Interviewer: How does an antibody grip a site where acidic and basic side chains crowd together beside a greasy patch?

Designer: That is the problem on this plasmid stabilization system protein. Charges need partners as they lose their water, while exposed isoleucines need nonpolar cover. All the structures and binding effects we discuss are computed, not measured.

Interviewer: The target is: MHIKPIRSDLEAYLREHNLTKKFQKAKIFFENNPFHPSLNTEILEPKERLIYSFRLDKKYRAIFIYIDTETIEIITLTNHYK

The starting antibody Fv is: VH: QVQLVQSGAEVKKPGASVKVSCKASGYTSYLNITHWVRQAPGQGLEWMGRIHGVGGMTKYAPRLQDRVTMTRDTSTSTVYMELSSLRSEDTAVYYCAREEFILEYFSEYEFYWGQGTTVTVSS VL: DVVMTQSPLSLPVTLGQPASISCKSSQSLLFRKGNTYLNWFQQRPGQSPRRLIYKVSNRDSGVPDRFSGSGSGTDFTLKISRVEAEDVGVYYCMQDLEAPITFGQGTRLEIK

Computed backbone of the complex, before any changes:
């Protein structure tokens, strides 16, 4: 499993919110196993749209889509997940 | 704030293909999804499929999956729907419908429709 | 496929009177967090469809408050508290819980 390099605006978001190390840790877990328990990987509602999230910490999540069977793209980062 | 403009009406013979375009203009979000929905004369709405604006991942209605292809061109903000092996029952108005997700309110999204493209299949 | 069944299919209404349209799904549209994926669309004569209601009861932007949605599980209702001339058209329920996305047959609302 591979996460595409994230956009520069998302890198700035990680720095602004002190999430850079948390994201790198989550990326390692995700690329090894997307279902790693610490990620709490979820499909967003409505599930038909195939938009997913994984946890960076208790407050922040990464929102992603599959661009093929082995590659995902991070669309946005958020603390307004609900 | 997003406008969708579709390509013009088409007349086709049975067995041909048609490719309909849907161009988005105005402010667009990075996370967007375009659906295609058709409506035969005097009939209801039939969902054909959808395509993600990022990555181009598609989902097609099972009844059409052997004949429909959806693609996009991100440089022009345009989505295409191609339907092959046309039959008279494919005569319809074809709509694109686009979802734009509001990043600050992730659970909220805007929904826009194109003006429709009439495709007539006759021998 | 989730089958969506509307009733009535034709609905003549007097101006200023209420209207009610029923939609039934062949399976529950509820998903795990209590959200229910039932939507209502309006198509005026000669126009593209327009979303009125999403997730059962949430009015879309710019939709008048005379439109309301209700229901749960498999049974849903669209109500118009006082029908106006501009409300003439066909109304569709739609589920977007599962692919293929499916619509009801439509209810044609007319002023009698």
């Amino acid at each position: 499993m591979h996460i595409k390099p994230i956009r520069s605006d998302l890198e700035a978001y990680l720095r602004e919110h002190n999430l850079t190390k948390k994201f790198q840790k989550a990326k390692i877990f995700f690329e090894n196993n997307p279902f790693h328990p610490s990620l709490n990987t979820e499909i967003l509602e409505p599930k038909e749209r195939l938009i997913y999230s994984f946890r960076l910490d208790k407050k922040y999540r990464a929102i992603f889509i599959y661009i093929d069977t082995e590659t995902i793209e991070i669309i946005t980062l958020t603390n307004h997940y609900k | 704030q997003v406008q969708l403009v579709q390509s013009g009406a088409e007349v086709k013979k049975p067995g041909a293909s048609v490719k309909v375009s849907c161009k988005a203009s105005g402010y667009t979000s990075y996370l967007n999804i375009t659906h295609w929905v058709r409506q035969a004369p005097g009939q209801g709405l039939e969902w054909m499929g959808r395509i993600h604006g990022v990555g181009g991942m598609t989902k097609y209605a099972p009844r059409l999956q052997d004949r429909v292809t959806m693609t996009r061109d991100t440089s022009t903000s345009t989505v295409y729907m191609e339907l092959s092996s046309l039959r008279s029952e494919d005569t319809a108005v074809y709509y694109c419908a686009r979802e734009e997700f509001i990043l600050e309110y992730f659970s909220e999204y805007e929904f826009y429709w194109g003006q429709g493209t009439t495709v007539t299949v006759s021998s | 496929d989730v089958v969506m069944t509307q009733s009535p299919l034709s609905l003549p209404v007097t101006l200023g009177q209420p209207a009610s349209i029923s939609c039934k799904s062949s399976q529950s549209l509820l998903f795990r967090k209590g959200n229910t994926y039932l939507n209502w669309f309006q198509q005026r004569p000669g126009q593209s469809p327009r979303r009125l209601i999403y997730k059962v009861s949430n009015r879309d932007s710019g939709v008048p408050d005379r439109f309301s949605g209700s229901g749960s599980g498999t049974d849903f209702t669209l109500k118009i508290s006082r029908v106006e001339a501009e409300d003439v058209g066909v109304y569709y329920c739609m589920q977007d819980l599962e692919a293929p996305i499916t619509f009801g047959q439509g209810t044609r609302l007319e002023i009698k």

Designer: Numbering runs sequentially along each chain. Binder residues carry HC or LC, for heavy or light chain, and the others are the target's.

Interviewer: The first trial combines HC R50N, HC M57S and LC K33W. The old residues respectively pair with E48, rest on L50 and pair with E42. Does that leave binding intact?

Designer: No, it impairs predicted binding, and no reliable pose emerges. Removing salt bridges may be the cost, but the mutations cannot be judged separately.

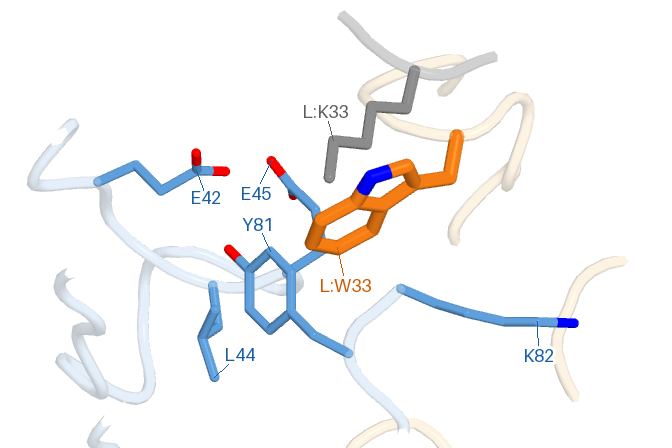
LC K33W, with the old side chain gray, the new one orange, and target E42, L44, E45, Y81 and K82 blue. In every panel, a dashed line is a polar contact in that particular model; a bond that most other predictions lack is treated as absent in the text.

Interviewer: HC H35 grazes R49, HC E104 grazes H80, and LC N35 hydrogen-bonds to E45. Gain, loss or no change from HC H35Y, HC E104K and LC N35T?

Designer: A predicted loss. The complex is too uncertain to show why.

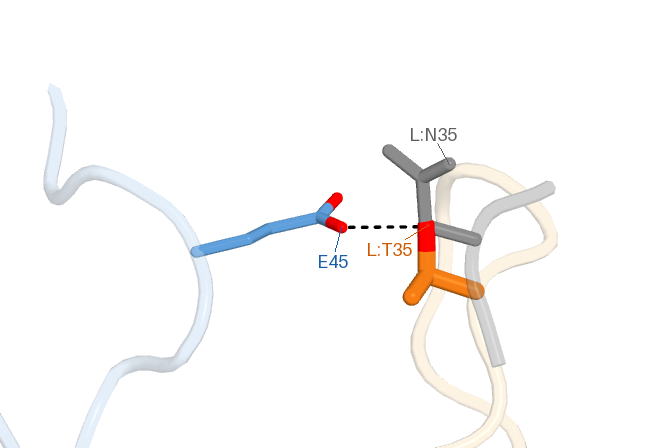
LC N35T beside target E45.

Interviewer: HC I33 lies against R49, HC G55 brushes I67, and LC A99 sits on E48. Are HC I33H, HC G55W and LC A99Y bad news?

Designer: Yes, modelled binding suffers badly, with no trustworthy pose. Every replacement is bigger, so crowding is plausible.

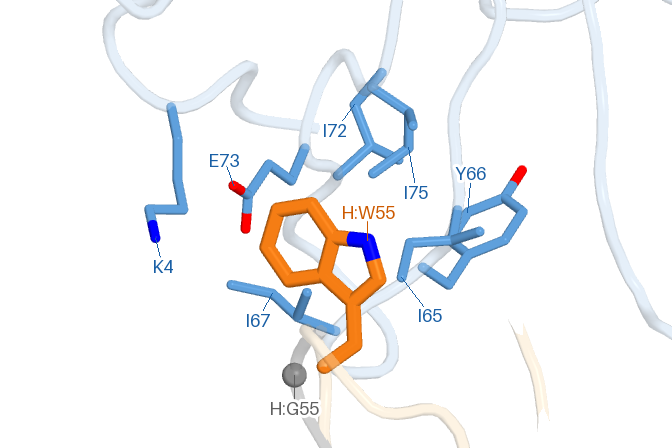
HC G55W laid onto the earlier design's pose, near target I65, Y66 and I67.

Interviewer: LC F31 covers E45 and K47, LC A99 meets E48, and LC I101 just reaches E48 and R49. Do LC F31E, LC A99S and LC I101F make the binder stickier?

Designer: Yes, stickier in the prediction, and this becomes the working design. LC S99 hydrogen-bonds to E48, and LC F101 presses against E48 and R49. Those gains may outweigh placing LC E31 near the like-charged E45 and losing contacts, including HC R50's salt bridge to E48.

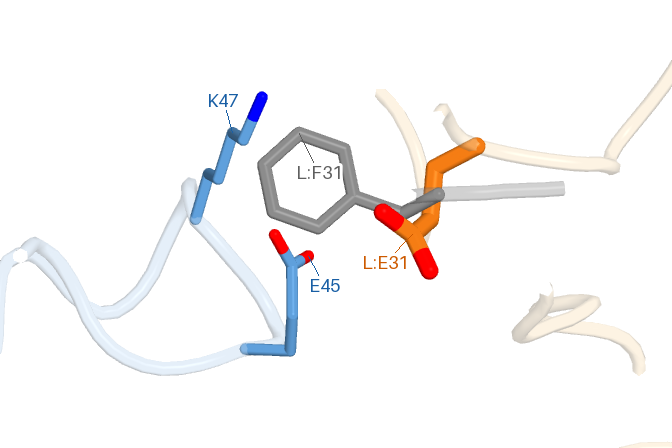
LC F31E beside target E45 and K47.

Interviewer: Next are LC Y37D and LC F101Y. The first old ring now rests on P46, the second on E48 and R49. Is the target held more tightly or more loosely?

Designer: Far more tightly, as computed, so both carry forward. LC Y101 adds hydrogen bonds to E48 and R49, HC R50 regains its salt bridge, and LC D37 only skims P46. This trial alone cannot divide the credit.

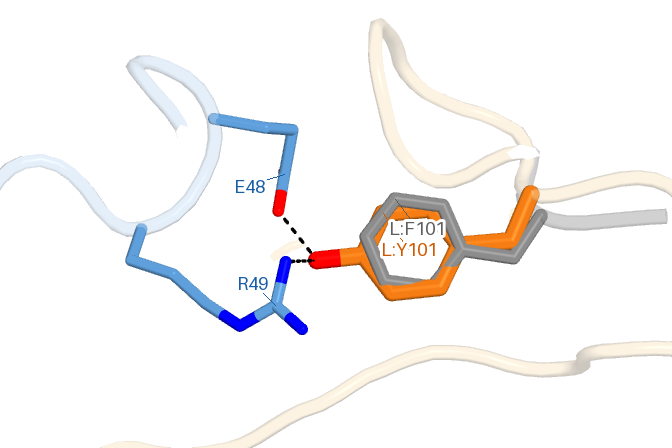
LC F101Y beside target E48 and R49.

Interviewer: HC Y30 contacts R7 and I75 and hydrogen-bonds to E73. HC M57 touches I67, and LC K33 engages E42 and E45. Will the target be bound less tightly after HC Y30F, HC M57I and LC K33E?

Designer: Yes, less tightly, the prediction says. HC I57 still meets I67, but HC F30 keeps only R7, and LC E33 merely brushes K47. Losing the partners for E73 and E42 probably contributes.

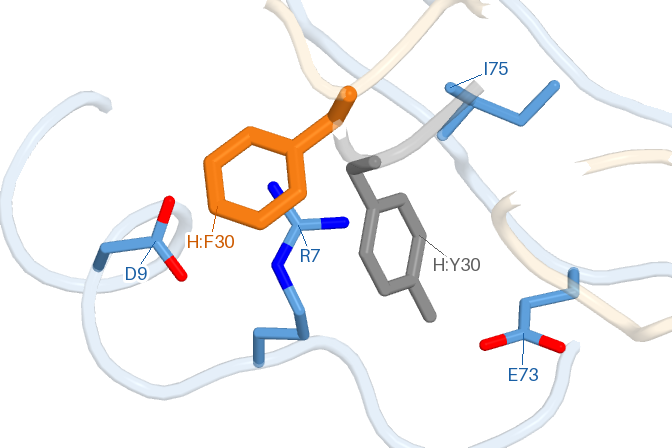
HC Y30F among target R7, D9, E73 and I75.

Interviewer: LC Y101 lies against E48 and R49 and hydrogen-bonds to both. Does LC Y101F alone leave binding intact?

Designer: Yes, predicted binding is essentially untouched, and the working design keeps tyrosine. Phenylalanine preserves the packing without the hydrogen bonds, so the hydroxyl seems dispensable. That points to LC Y37D as the source of the earlier large gain, although its light contact with P46 does not explain it.

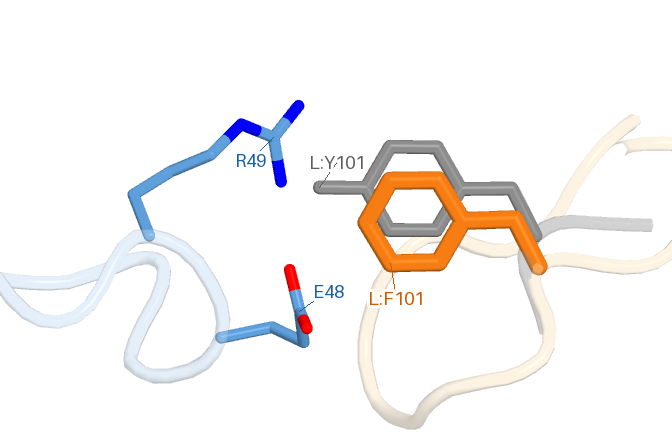
LC Y101F beside target E48 and R49.

Interviewer: HC I33 leans on R49, and HC Y105 on H80. Gain, loss or no change from HC I33R with HC Y105H?

Designer: A large computed loss, without a dependable pose. An arginine beside R49 could repel it, though the other mutation may also matter.

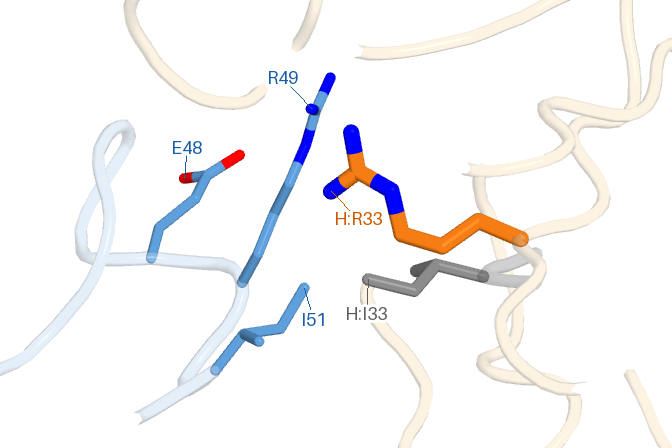
HC I33R near target E48, R49 and I51.

Interviewer: HC H52 hydrogen-bonds to the backbone of R49. Does HC H52Y make the binder stickier?

Designer: Yes, it is predicted to be stickier, and the mutation joins the working design. Tyrosine keeps that bond and reaches I65, which HC M57 now touches too. The longer side chain apparently links the charged stretch to the nonpolar patch.

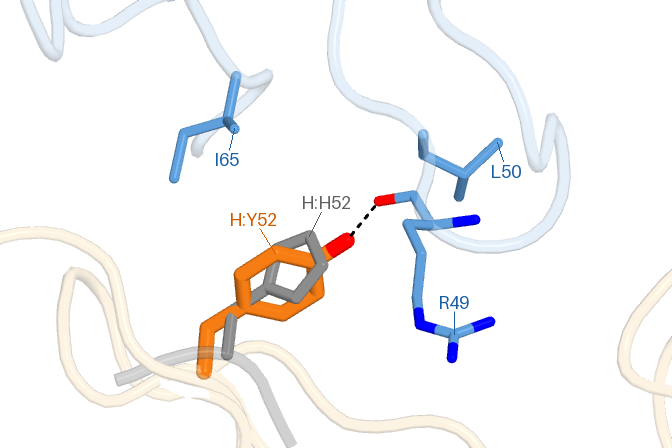
HC H52Y near target R49, L50 and I65.

Interviewer: LC D37 now sits against P46. Is LC D37K bad news for binding?

Designer: Yes, expected binding suffers greatly, and the pose is unresolved. Since aspartate also appears to beat tyrosine, this position may prefer a short side chain, a negative charge, or both.

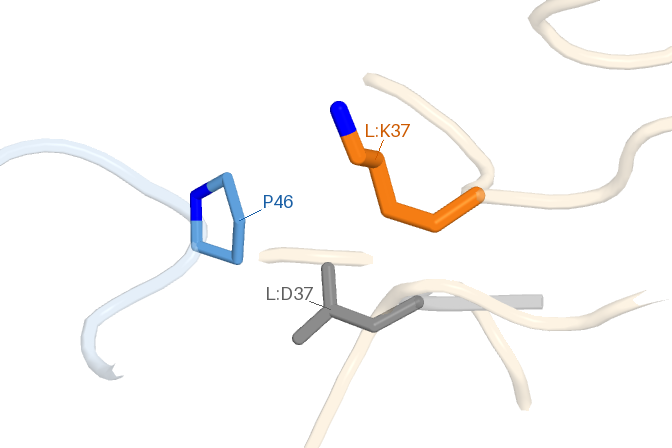
LC D37K beside target P46.

Interviewer: HC R50 holds E48 by a salt bridge and a hydrogen bond to its backbone, while LC Y101 engages E48 and R49. With HC R50N and LC Y101D, is binding tighter or looser?

Designer: Much looser in the prediction, with no credible pose. Removing a positive partner for E48 while replacing a neighbouring ring with an acid probably leaves that glutamate poorly accommodated.

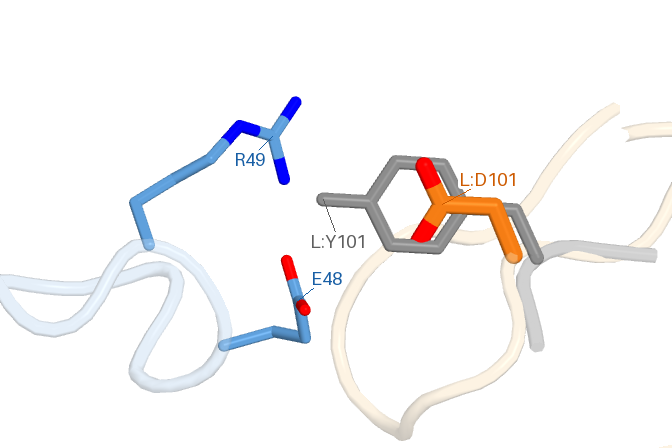
LC Y101D laid onto the earlier design's pose, beside target E48 and R49.

Interviewer: HC Y52 contacts R49 and I65, LC E31 spans E45 to K47 and bonds to K47's backbone, and LC D37 meets P46. Will the target be bound less tightly after the reversions HC Y52H, LC E31F and LC D37Y?

Designer: Yes, far less tightly, as modelled. HC H52 no longer reaches I65, LC F31 lacks the backbone bond, and HC R50's salt bridge disappears. LC Y37 does gain a hydrogen bond to E45, so one attractive contact is a poor guide to the whole interface.

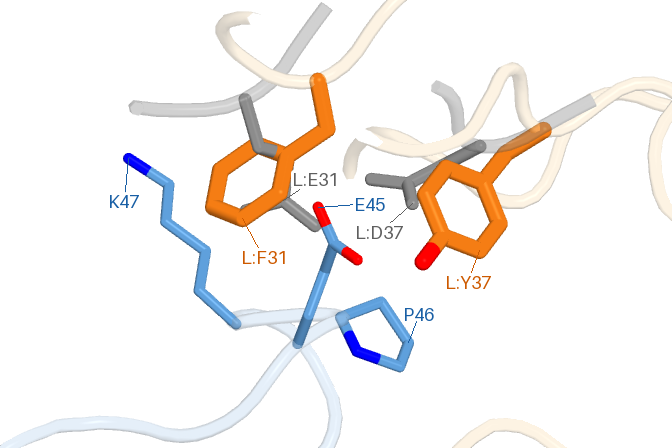
LC E31F and LC D37Y near target E45, P46 and K47.

Interviewer: HC Y30 lies against R7, E73 and I75, bonding to E73, and HC L31 covers I51 and I75. Do HC Y30M and HC L31W leave binding intact?

Designer: No, they severely impair predicted binding. HC W31 adds contact with I65, but HC M30 retains only R7. Both trials that replace this tyrosine lose its contacts with E73 and I75, suggesting it matters, though neither isolates it.

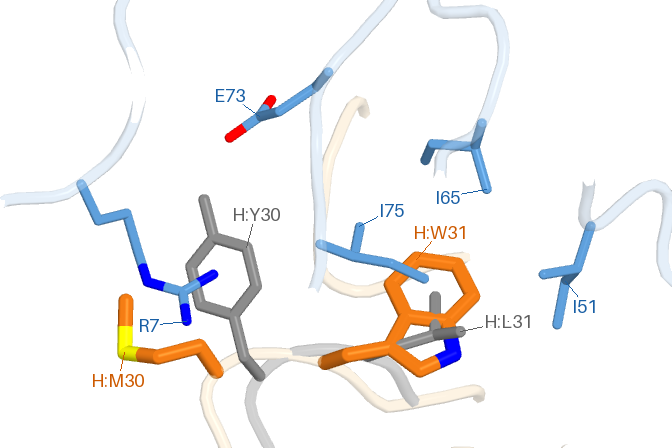
HC L31W and HC Y30M among target R7, I51, I65, E73 and I75.

Interviewer: The backbone of HC E104 hydrogen-bonds to T78, and LC D96 forms a salt bridge with R49. Gain, loss or no change from HC E104H and LC D96W?

Designer: A large predicted loss. Both new residues make only glancing contacts, and E48 trades its salt bridge with HC R50 for one with HC K59. Depriving R49 of an acidic partner is a likely contributor.

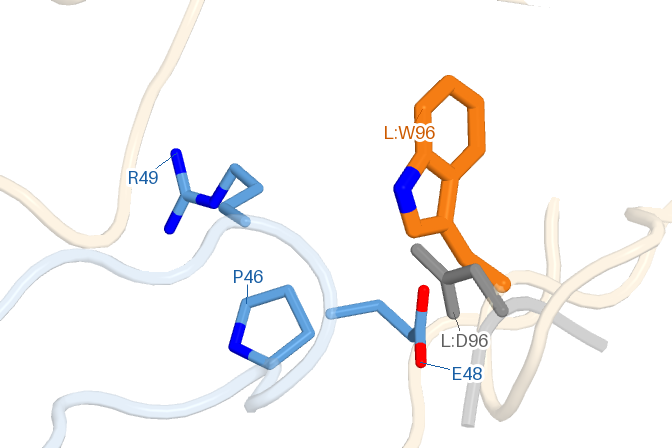
LC D96W near target P46, E48 and R49.

Interviewer: LC K55 scarcely reaches E45 and P46. Is LC K55Y bad news?

Designer: No, it is neutral news in the prediction, and the working design stays as it is. Tyrosine bonds to E45's backbone, while LC N35 and LC D37 lose their packing against E45 and P46, respectively. The changes may cancel.

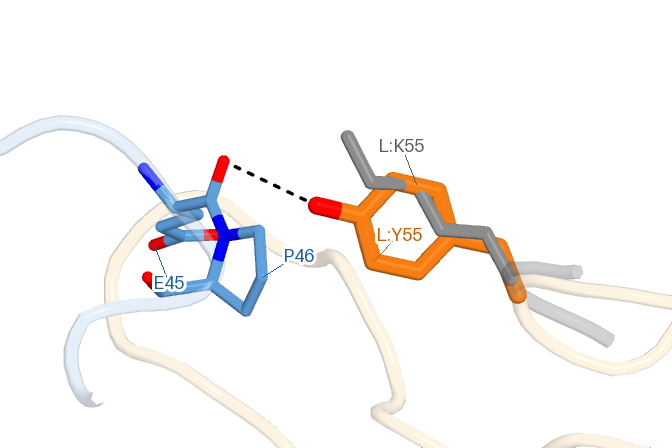
LC K55Y beside target E45 and P46.

Interviewer: Which design comes out best overall?

Designer: The one carrying HC H52Y, LC F31E, LC Y37D, LC A99S and LC I101Y. It is predicted to bind far better than the start, with a confidently modelled interface.

Its sequence is: VH: QVQLVQSGAEVKKPGASVKVSCKASGYTSYLNITHWVRQAPGQGLEWMGRIYGVGGMTKYAPRLQDRVTMTRDTSTSTVYMELSSLRSEDTAVYYCAREEFILEYFSEYEFYWGQGTTVTVSS VL: DVVMTQSPLSLPVTLGQPASISCKSSQSLLERKGNTDLNWFQQRPGQSPRRLIYKVSNRDSGVPDRFSGSGSGTDFTLKISRVEAEDVGVYYCMQDLESPYTFGQGTRLEIK

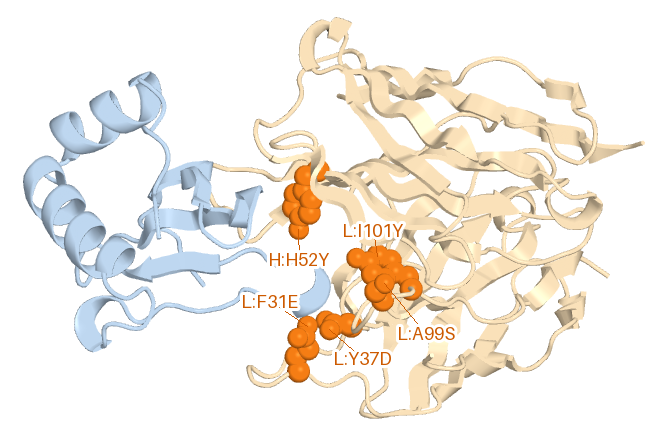
The final complex, with the target pale blue, the binder pale orange, and side chains that differ from the start as orange spheres.

Interviewer: So what does this target want from a binder?

Designer: The predictions favor opposite charges for its charged stretch: HC R50 for E48, HC E99 and LC D96 for R49, and LC K33 for E42. They also favor an aromatic ring at LC 101, with or without a hydroxyl, and a short acid at LC 37 beside P46.

On the strands, they favor nonpolar cover from HC L31, HC V54, HC M57, HC F101 and HC F106, with tyrosines at HC 30 and HC 52 that both pack and hydrogen-bond. The evidence is most direct for HC 52, LC 37 and LC 101; the rest comes from grouped mutations or modelled contacts alone.

They disfavor lysine at LC 37, and combinations that strip away salt-bridge partners, put arginine beside R49, or add bulk at HC 33, HC 55 and LC 99 together.